User: What surface of the target does this binder cover? The target is a type 11 methyltransferase from an unclassified Picosynechococcus, possibly a single domain, and the design is an 87-residue minibinder.

Target: MNLKNQCPVCSAKDAQFLFSLKTGQLIKCSQCHLIYFTPRPSLQQLEEFYNSEDYRNEFSESLMSGTEFATNRYLHFEKALKKYIPKILNQPSRKLLDIGCGTGDFLKAAQDHNWQVSGTEISSLASTKANQKLGKDCIISGEILSLNLPYNHYDVITLYHVIEHLINPNLLIQKAYQLLKPGGIFFIETPNIAGFGAKIKGKEWSQVKPPEHITYFQPNSLRYCLQLADFKTNFIFTASPSIIESTKDMSPIKRKITNAFYQFFPLINMGALLQSISIKTQ

Starting binder: MFFFDLDDDEREDIRRRWRNPRYRRILRRYFRFFARLFLFFYRNNPRFRRRFDRYFDKADDFERGRLSYEEQVAFILDFFYLLFNFL

Computed backbone of the complex, before any changes:
Amino acid sequence: MNLKNQCPVCSAKDAQFLFSLKTGQLIKCSQCHLIYFTPRPSLQQLEEFYNSEDYRNEFSESLMSGTEFATNRYLHFEKALKKYIPKILNQPSRKLLDIGCGTGDFLKAAQDHNWQVSGTEISSLASTKANQKLGKDCIISGEILSLNLPYNHYDVITLYHVIEHLINPNLLIQKAYQLLKPGGIFFIETPNIAGFGAKIKGKEWSQVKPPEHITYFQPNSLRYCLQLADFKTNFIFTASPSIIESTKDMSPIKRKITNAFYQFFPLINMGALLQSISIKTQ
Amino acid sequence: MFFFDLDDDEREDIRRRWRNPRYRRILRRYFRFFARLFLFFYRNNPRFRRRFDRYFDKADDFERGRLSYEEQVAFILDFFYLLFNFL
């Protein structure tokens, strides 16, 4: 046991060992129950990883999922807003910031639905492609904490599959709080370590991949992190990813059975995707 | 073959949802559907039956309605694990 462990969210040092990996281990904070990888990489090591040619090539290949995936992500986001805070969709001007926006596919779908879009992206390759797609000056290249962005400015901030990469997730959440207008919305999506896939596969779960993923959230640890950053109203839920591609070659009966499985998990809060809608106080 | 046990937070979340009549109706439909699916595979597939035989008393209790809702969820998770690794 490494007695020098410090939880990246609550600073507690006591943690339960879960399992070993090639370059470290996953441990669970005894106080807030956050699961995290230790030893944690430096910020410089993460920047070198995400700007490496090998990562860029793998990332570029993964982005071939295209417009249909991004459109479905946007529609799911809009449906969640309708359920929990529908009046945000009735505003005549809606400013959206997507932190870690990649090549801007989600933002393009949002722009097509009358959002005023902005994004930040640490990869200069990705941010260049995003600006080409969205129009000039929508995307700022750089790490969100180092950027000079306007306070109390955005109606919605989205964070899709970013928080699991962060050394200090609470600093980003605090920044998002500052950038939001009073009454503004923070939307997060991240892998759910309490989901069915994680439960049955353990260290073999595809989302257990340090140094890329170093913080592993579940409903209660995400709620705690958001509350620590002064988000007092938080809707925490889980969802299943689309299974259309993975089931397209199945018989109709097998596809129906598989869909029933994936629709069941969110009902017991074990969907593979952990999501939140958080509201900045007025 | 063992799944992880549900922890205290997961058990409490299931009990809370069971106390909600809307969720209870939805969960009962899923439980009924999965009970029929389990019986189909258990009766018609010898490889599935051999893998699931160690859970025989659980399967009998599930069919007879003797399991708490937490136990029904745990049984269904075990069944999903076996089914997905079998298929």
């Amino acid at each position: 046991m490494n007695l020098k462990n410090q939880c990246p969210v609550c600073s507690a040092k006591d943690a339960q060992f879960l399992f070993s990996l090639k370059t470290g281990q996953l441990i669970k904070c005894s106080q807030c129950h956050l699961i995290y990888f230790t030893p944690r990489p430096s910020l410089q090591q993460l920047e070198e990883f995400y700007n490496s040619e090998d990562y860029r090539n793998e990332f570029s290949e993964s982005l071939m999922s295209g417009t249909e995936f991004a459109t479905n992500r946007y529609l799911h986001f809009e449906k969640a807003l309708k359920k929990y805070i529908p009046k945000i969709l009735n505003q005549p001007s809606r400013k959206l910031l997507d932190i870690g926006c990649g090549t801007g596919d989600f933002l393009k779908a949002a722009q097509d639905h009358n959002w005023q879009v902005s994004g930040t992206e640490i990869s200069s390759l990705a941010s260049t492609k995003a600006n080409q797609k969205l129009g000039k000056d929508c995307i700022i290249s750089g790490e969100i904490l180092s950027l000079n962005l306007p306070y109390n400015h955005y109606d919605v901030i989205t964070l899709y599959h970013v928080i699991e990469h962060l050394i200090n997730p609470n600093l980003l959440i605090q920044k998002a709080y500052q950038l939001l207008k009073p009454g503004g919305i923070f939307f997060i999506e991240t892998p759910n370590i309490a989901g069915f896939g994680a439960k049955i596969k353990g260290k073999e779960w595809s989302q257990v991949k340090p140094p890329e993923h170093i913080t592993y959230f579940q409903p209660n640890s995400l709620r705690y992190c958001l509350q620590l950053a002064d988000f007092k109203t938080n809707f925490i839920f889980t969802a299943s990813p689309s299974i259309i591609e993975s089931t397209k070659d199945m018989s109709p009966i097998k596809r129906k059975i598989t869909n029933a499985f994936y629709q069941f998990f969110p009902l017991i809060n074990m969907g593979a995707l952990l999501q939140s809608i958080s509201i900045k106080t007025q | 073959m063992f799944f992880f046990d549900l922890d205290d937070d997961e058990r409490e979340d299931i009990r809370r949802r069971w106390r909600n009549p809307r969720y209870r109706r939805i969960l009962r439909r899923y439980f009924r559907f999965f009970a029929r699916l389990f019986l189909f595979f258990y009766r018609n597939n010898p490889r599935f039956r051999r893998r699931f035989d160690r859970y025989f008393d659980k399967a009998d209790d599930f069919e007879r309605g003797r399991l708490s809702y937490e136990e029904q969820v745990a049984f269904i998770l075990d069944f999903f694990y076996l089914l997905f690794n079998f298929l």

Expert: It covers a mostly hydrophobic, helical surface running from target Lys256 to Ile268, together with Phe196, Lys199, Ile200, Asn220 and the loop residues Asn269 and Met270. All structures and effects on binding here are computed, not measured. Each round tests a substitution against the reference, meaning the best design so far.

User: What does p.Ile26Gln do to the starting binder?

Expert: Ile26, in binder helix 2, rests against target Leu267. Predicted affinity is about the same, so the reference stays. Glutamine also touches Leu267, although binder Arg17 loses contact with target Ile268. Its methylene groups probably stand in for isoleucine's nonpolar surface.

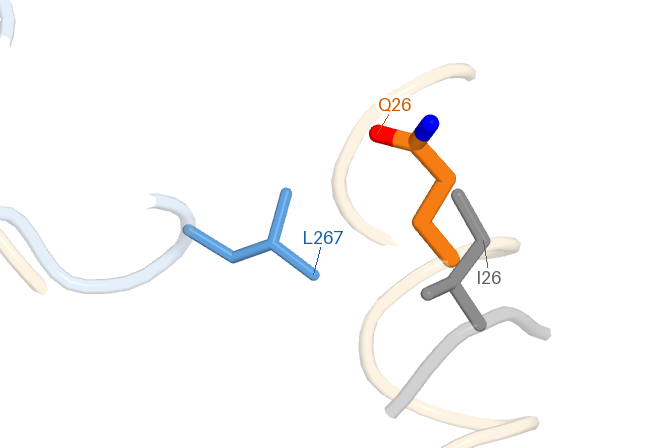
Binder p.Ile26Gln beside target Leu267, with the old side chain gray, the new one orange and the target blue. Throughout, dashed lines are the polar contacts of just the one model drawn; the description keeps to bonds found in a majority of the models.

User: And p.Tyr30Phe?

Expert: Tyr30, in binder helix 2, lies against target Ala260, Gln263, Phe264 and Leu267. The substitution is computed to be unfavorable and is dropped. The variant cannot be placed reliably, so its contacts are unknown. Only the hydroxyl is removed, which suggests that some polarity on this ring is useful.

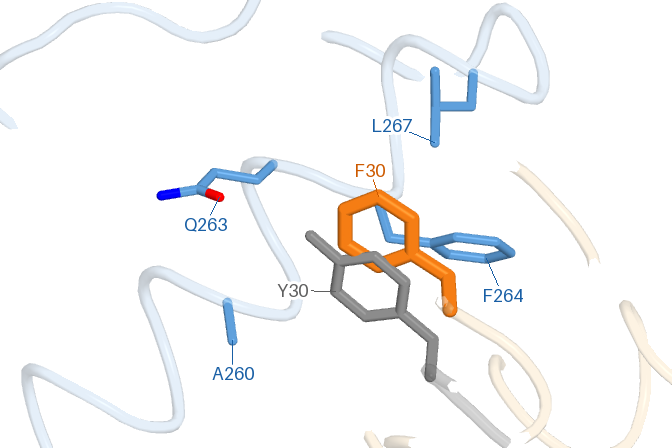
Binder p.Tyr30Phe with target Ala260, Gln263, Phe264 and Leu267.

User: What happens with p.Phe34Gln?

Expert: One turn along the same helix, Phe34 meets target Ala260, Phe261 and Phe264. Predicted affinity is far lower, and phenylalanine stays. No dependable binding geometry emerges. A flexible amide is probably a poor replacement for a broad ring among these nonpolar neighbors.

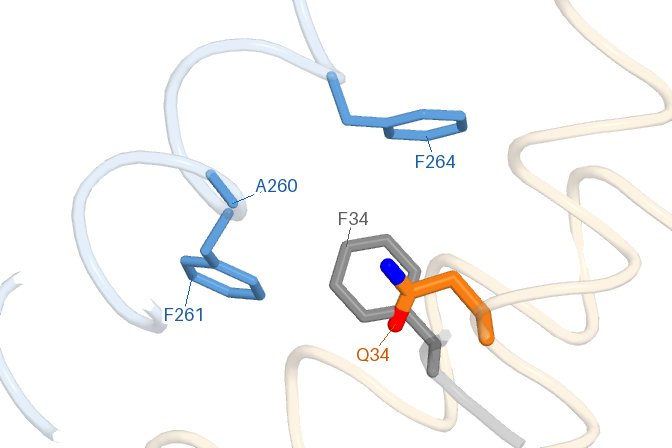
Binder p.Phe34Gln with target Ala260, Phe261 and Phe264.

User: How does p.Phe31Leu fare?

Expert: Phe31, also in binder helix 2, touches target Phe264. The predicted effect is positive, and this variant becomes the reference. Leucine keeps that contact, while binder Tyr23 now reaches target Leu267 and binder Leu77 reaches target Ile268. Binder Arg17 and Ile76 lose contact with target Ile268 and Phe264, respectively. The smaller side chain may let the surrounding helices settle more comfortably.

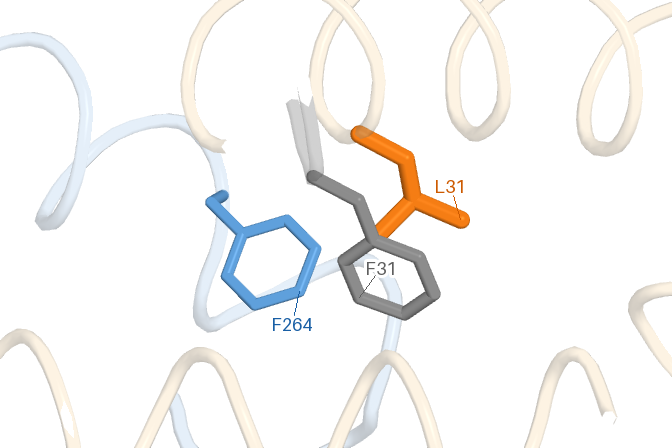
Binder p.Phe31Leu beside target Phe264.

User: With Leu31 in the binder, what about p.Asp13Tyr?

Expert: Asp13, in binder helix 1, forms a hydrogen bond with target Asn269. The substitution is predicted to improve binding and is carried forward. Tyrosine lies against target Ile268 and Asn269. Binder Glu10 gains contact with target Met270, while binder Arg17 loses a hydrogen bond to Asn269. The surface covered by the ring plausibly outweighs the lost polar interactions.

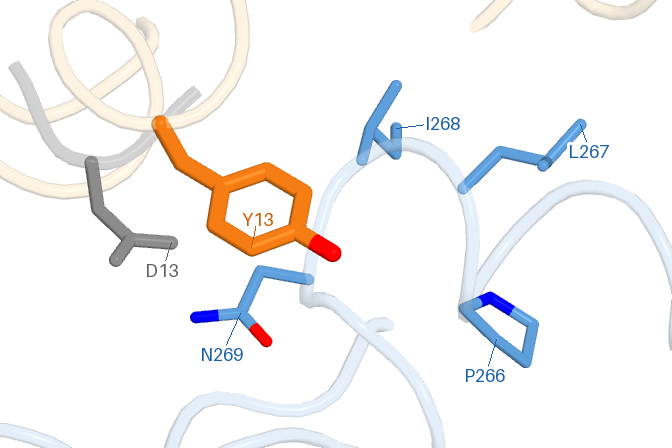
Binder p.Asp13Tyr with target Pro266, Leu267, Ile268 and Asn269.

User: What does p.Phe34Lys give?

Expert: Binder Phe34 still sits against target Ala260, Phe261 and Phe264. The predicted effect is strongly negative, so the reference is unchanged. There is no trustworthy placement for this variant, but lysine would remove the ring and bring a charge into a hydrophobic patch, both likely costs.

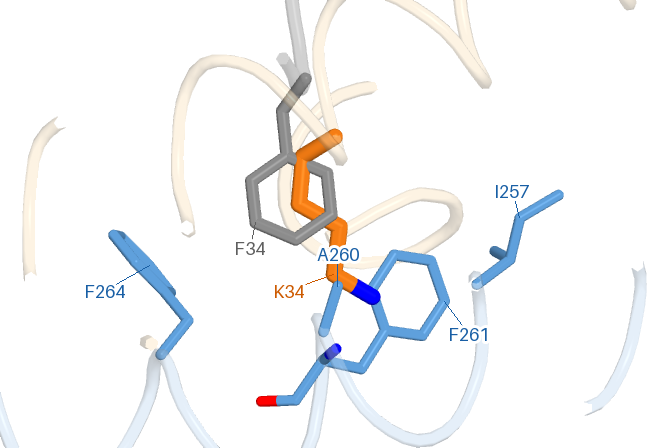
Binder p.Phe34Lys, overlaid on the earlier design's pose, with target Ile257, Ala260, Phe261 and Phe264.

User: And p.Leu83Val?

Expert: Leu83, in binder helix 5, only grazes target Phe261. Predicted affinity is lower, and leucine is retained. Valine makes no consistent contact with the target. So marginal a contact hardly explains the result; valine's weaker preference for helices may contribute.

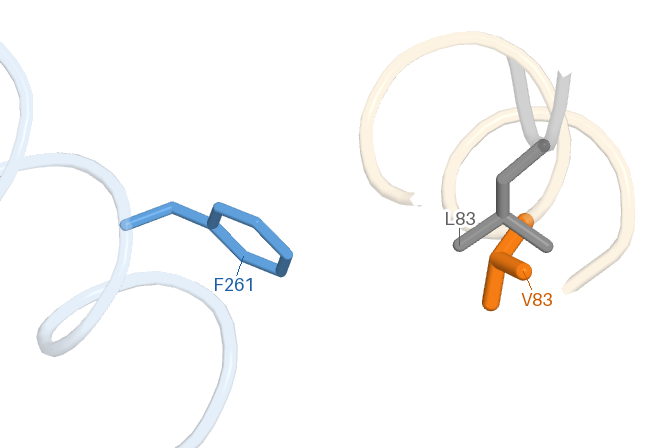
Binder p.Leu83Val beside target Phe261.

User: What comes of p.Ile14Gln?

Expert: Ile14, in binder helix 1, leans on target Ile268. The substitution is predicted to impair binding and is set aside. Glutamine still reaches Ile268, but binder Glu10 loses contact with target Met270. A polar amide is probably a poorer partner for the target's hydrocarbon side chain.

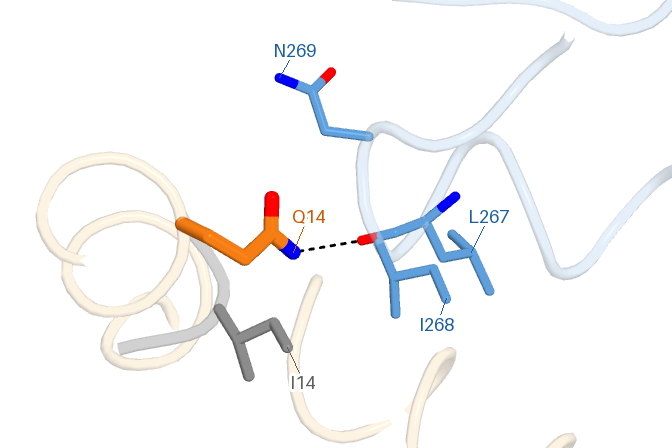
Binder p.Ile14Gln with target Leu267, Ile268 and Asn269.

User: How about p.Phe34Ile?

Expert: The ring of binder Phe34 spans target Ala260, Phe261 and Phe264. This replacement is computed to be highly unfavorable and is not kept. Isoleucine reaches only Phe261, and binder Leu31 loses contact with target Phe264. Taken with glutamine and lysine, this suggests that the site needs the ring's size and flat shape as well as its hydrophobicity.

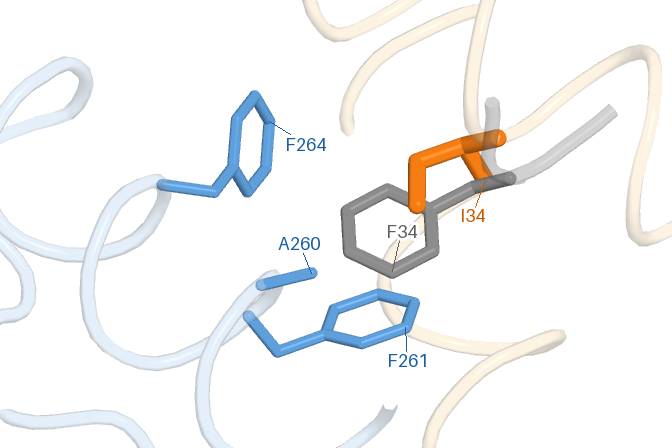
Binder p.Phe34Ile with target Ala260, Phe261 and Phe264.

User: What is the effect of p.Tyr23Phe?

Expert: Tyr23, in binder helix 2, makes a hydrogen bond to the backbone of target Leu267. The predicted effect is negative, so tyrosine stays. Phenylalanine touches Leu267 but has no hydroxyl to make that bond, which likely accounts for the difference.

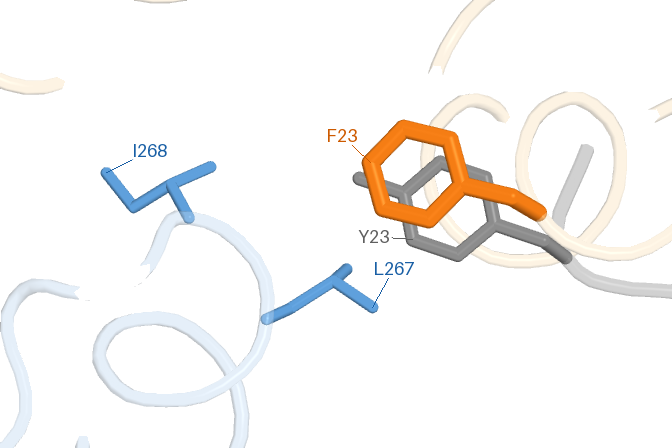
Binder p.Tyr23Phe with target Leu267 and Ile268.

User: And p.Tyr13Arg?

Expert: Binder Tyr13 covers target Ile268 and Asn269. Predicted affinity is lower with arginine, and the reference holds. Arginine contacts only Asn269, and binder Glu10 no longer touches target Met270. The charged, flexible side chain seems less able than a ring to cover Ile268.

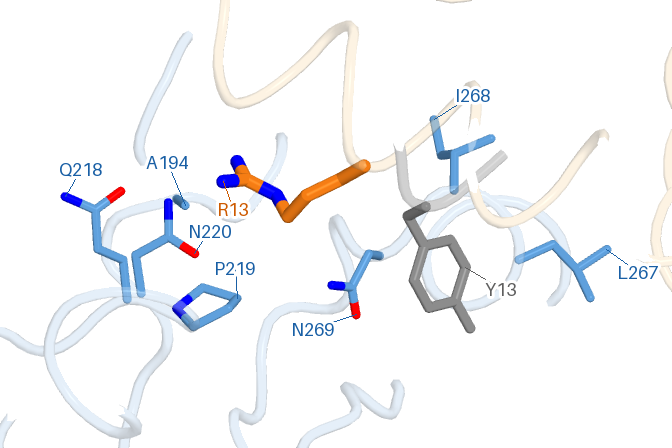
Binder p.Tyr13Arg with target residues including Asn220, Leu267, Ile268 and Asn269.

User: What does a round with p.Ile14Leu show?

Expert: Binder Ile14 rests on target Ile268. The substitution is computed to be favorable and joins the reference. Leucine has the same partner, so the contacts alone do not explain the gain. It stays nonpolar, unlike glutamine, and its different branching may suit the helix or the local fit better than isoleucine's.

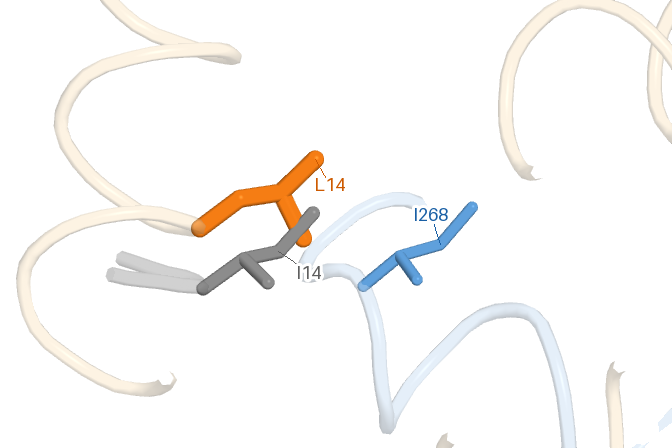
Binder p.Ile14Leu beside target Ile268.

User: What about p.Leu77Glu?

Expert: Leu77, in binder helix 5, nestles among target Phe196, Ile268 and Met270. Glutamate is predicted to impair binding severely and is discarded. The modelled complex is too uncertain to assign contacts. Burying a carboxylate among these nonpolar side chains would probably strip away its water with little compensation.

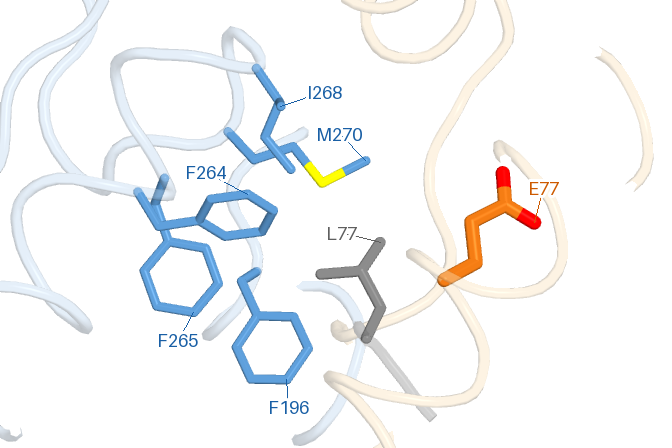
Binder p.Leu77Glu, overlaid on the earlier design's pose, with target Phe196, Phe264, Phe265, Ile268 and Met270.

User: How does p.Phe4Ile compare?

Expert: Phe4, in a loop near the binder's N-terminus, touches target Phe196, Lys199 and Ile200. The predicted effect is roughly neutral, and the reference keeps phenylalanine. Isoleucine retains only the Lys199 contact, suggesting that the ring's other contacts add little.

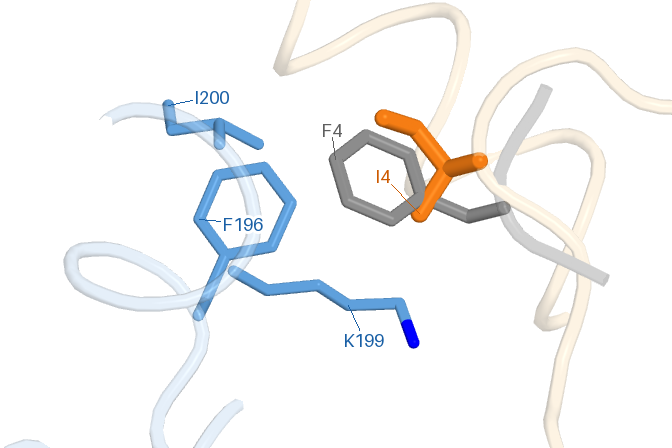
Binder p.Phe4Ile with target Phe196, Lys199 and Ile200.

User: What does p.Ile26Gln do on the current reference?

Expert: Binder Ile26 still lies against target Leu267. Predicted affinity is again essentially unchanged, and isoleucine remains. Glutamine preserves the contact, so this position appears to tolerate a polar tip in both backgrounds.

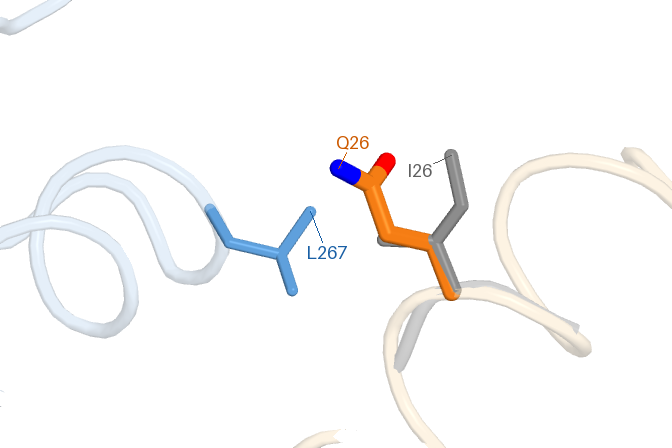
Binder p.Ile26Gln beside target Leu267.

User: And p.Tyr13Gln?

Expert: The ring of binder Tyr13 lies over target Ile268 and Asn269. The substitution is computed to be unfavorable and is not adopted. Glutamine forms a hydrogen bond with Asn269 but misses Ile268. Binder Arg17 gains contact with Asn269, while binder Leu27 loses target Leu267. As with aspartate, a hydrogen bond here seems worth less than the ring's packing.

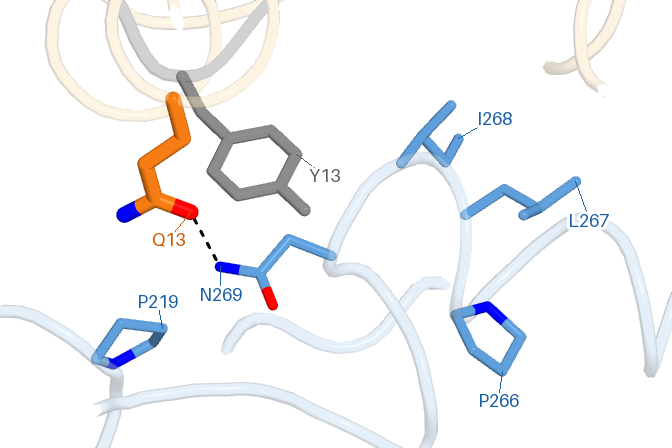
Binder p.Tyr13Gln with target Pro219, Pro266, Leu267, Ile268 and Asn269.

User: What happens with p.Tyr30His?

Expert: Binder Tyr30 contacts target Ala260, Gln263, Phe264 and Leu267. Histidine is predicted to leave binding about the same, so the reference stands. It keeps Phe264 and Leu267, while binder Leu77 loses contact with target Ile268. Histidine and tyrosine both have polar groups that phenylalanine lacks, which may explain the pattern, though no specific hydrogen bond supports that idea.

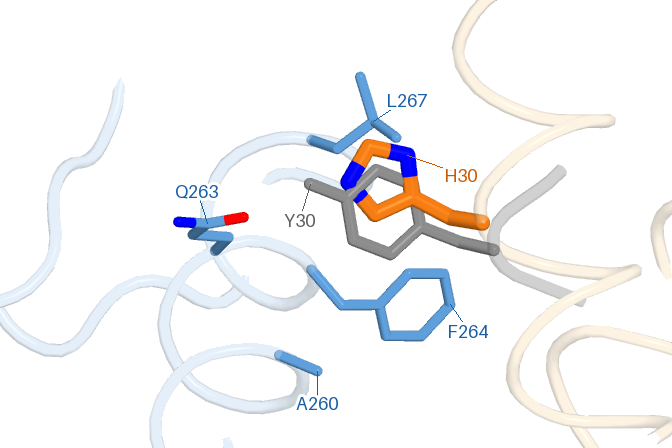
Binder p.Tyr30His with target Ala260, Gln263, Phe264 and Leu267.

User: Which design is best overall?

Expert: It is the one carrying p.Asp13Tyr + p.Ile14Leu + p.Phe31Leu. Its predicted affinity is far higher than the starting binder's, and its interface is modelled with confidence.

Final binder: MFFFDLDDDEREYLRRRWRNPRYRRILRRYLRFFARLFLFFYRNNPRFRRRFDRYFDKADDFERGRLSYEEQVAFILDFFYLLFNFL

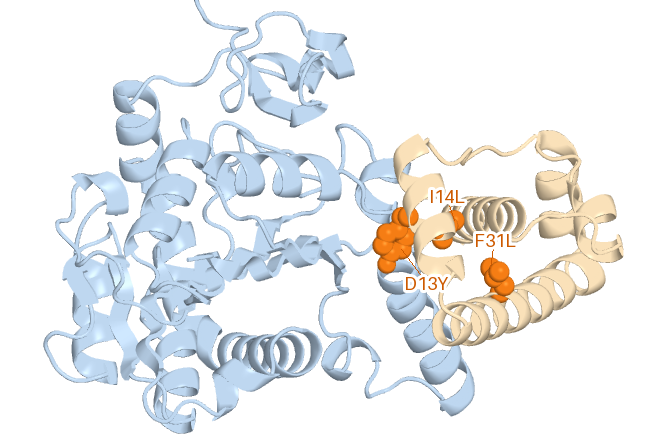
The whole final complex, with the target pale blue, the binder pale orange and side chains that differ from the start as orange spheres.

User: What does this target want from a binder?

Expert: The predictions favor well-fitted nonpolar side chains over its hydrophobic surface. Of the binder positions tested, 34 and 77 are the most sensitive: they favor phenylalanine against target Ala260, Phe261 and Phe264, and leucine against target Phe196, Ile268 and Met270, respectively. Binder Phe80 also sits among the target's phenylalanines, but its contribution is untested.

Around that center, the predictions favor leucine at binder positions 14 and 31, tyrosine at 13 to cover target Ile268 and Asn269, and tyrosine at 23 to bond with the backbone of target Leu267. Binder position 30 accepts a ring with a polar group, either tyrosine or histidine. There is also some freedom at binder positions 4 and 26, which tolerate isoleucine and glutamine, respectively.

In the binder, the predictions argue against a charge at 34 or 77, a polar amide at 14, loss of the ring at 13 or 34, phenylalanine at 23 or 30, and valine at 83.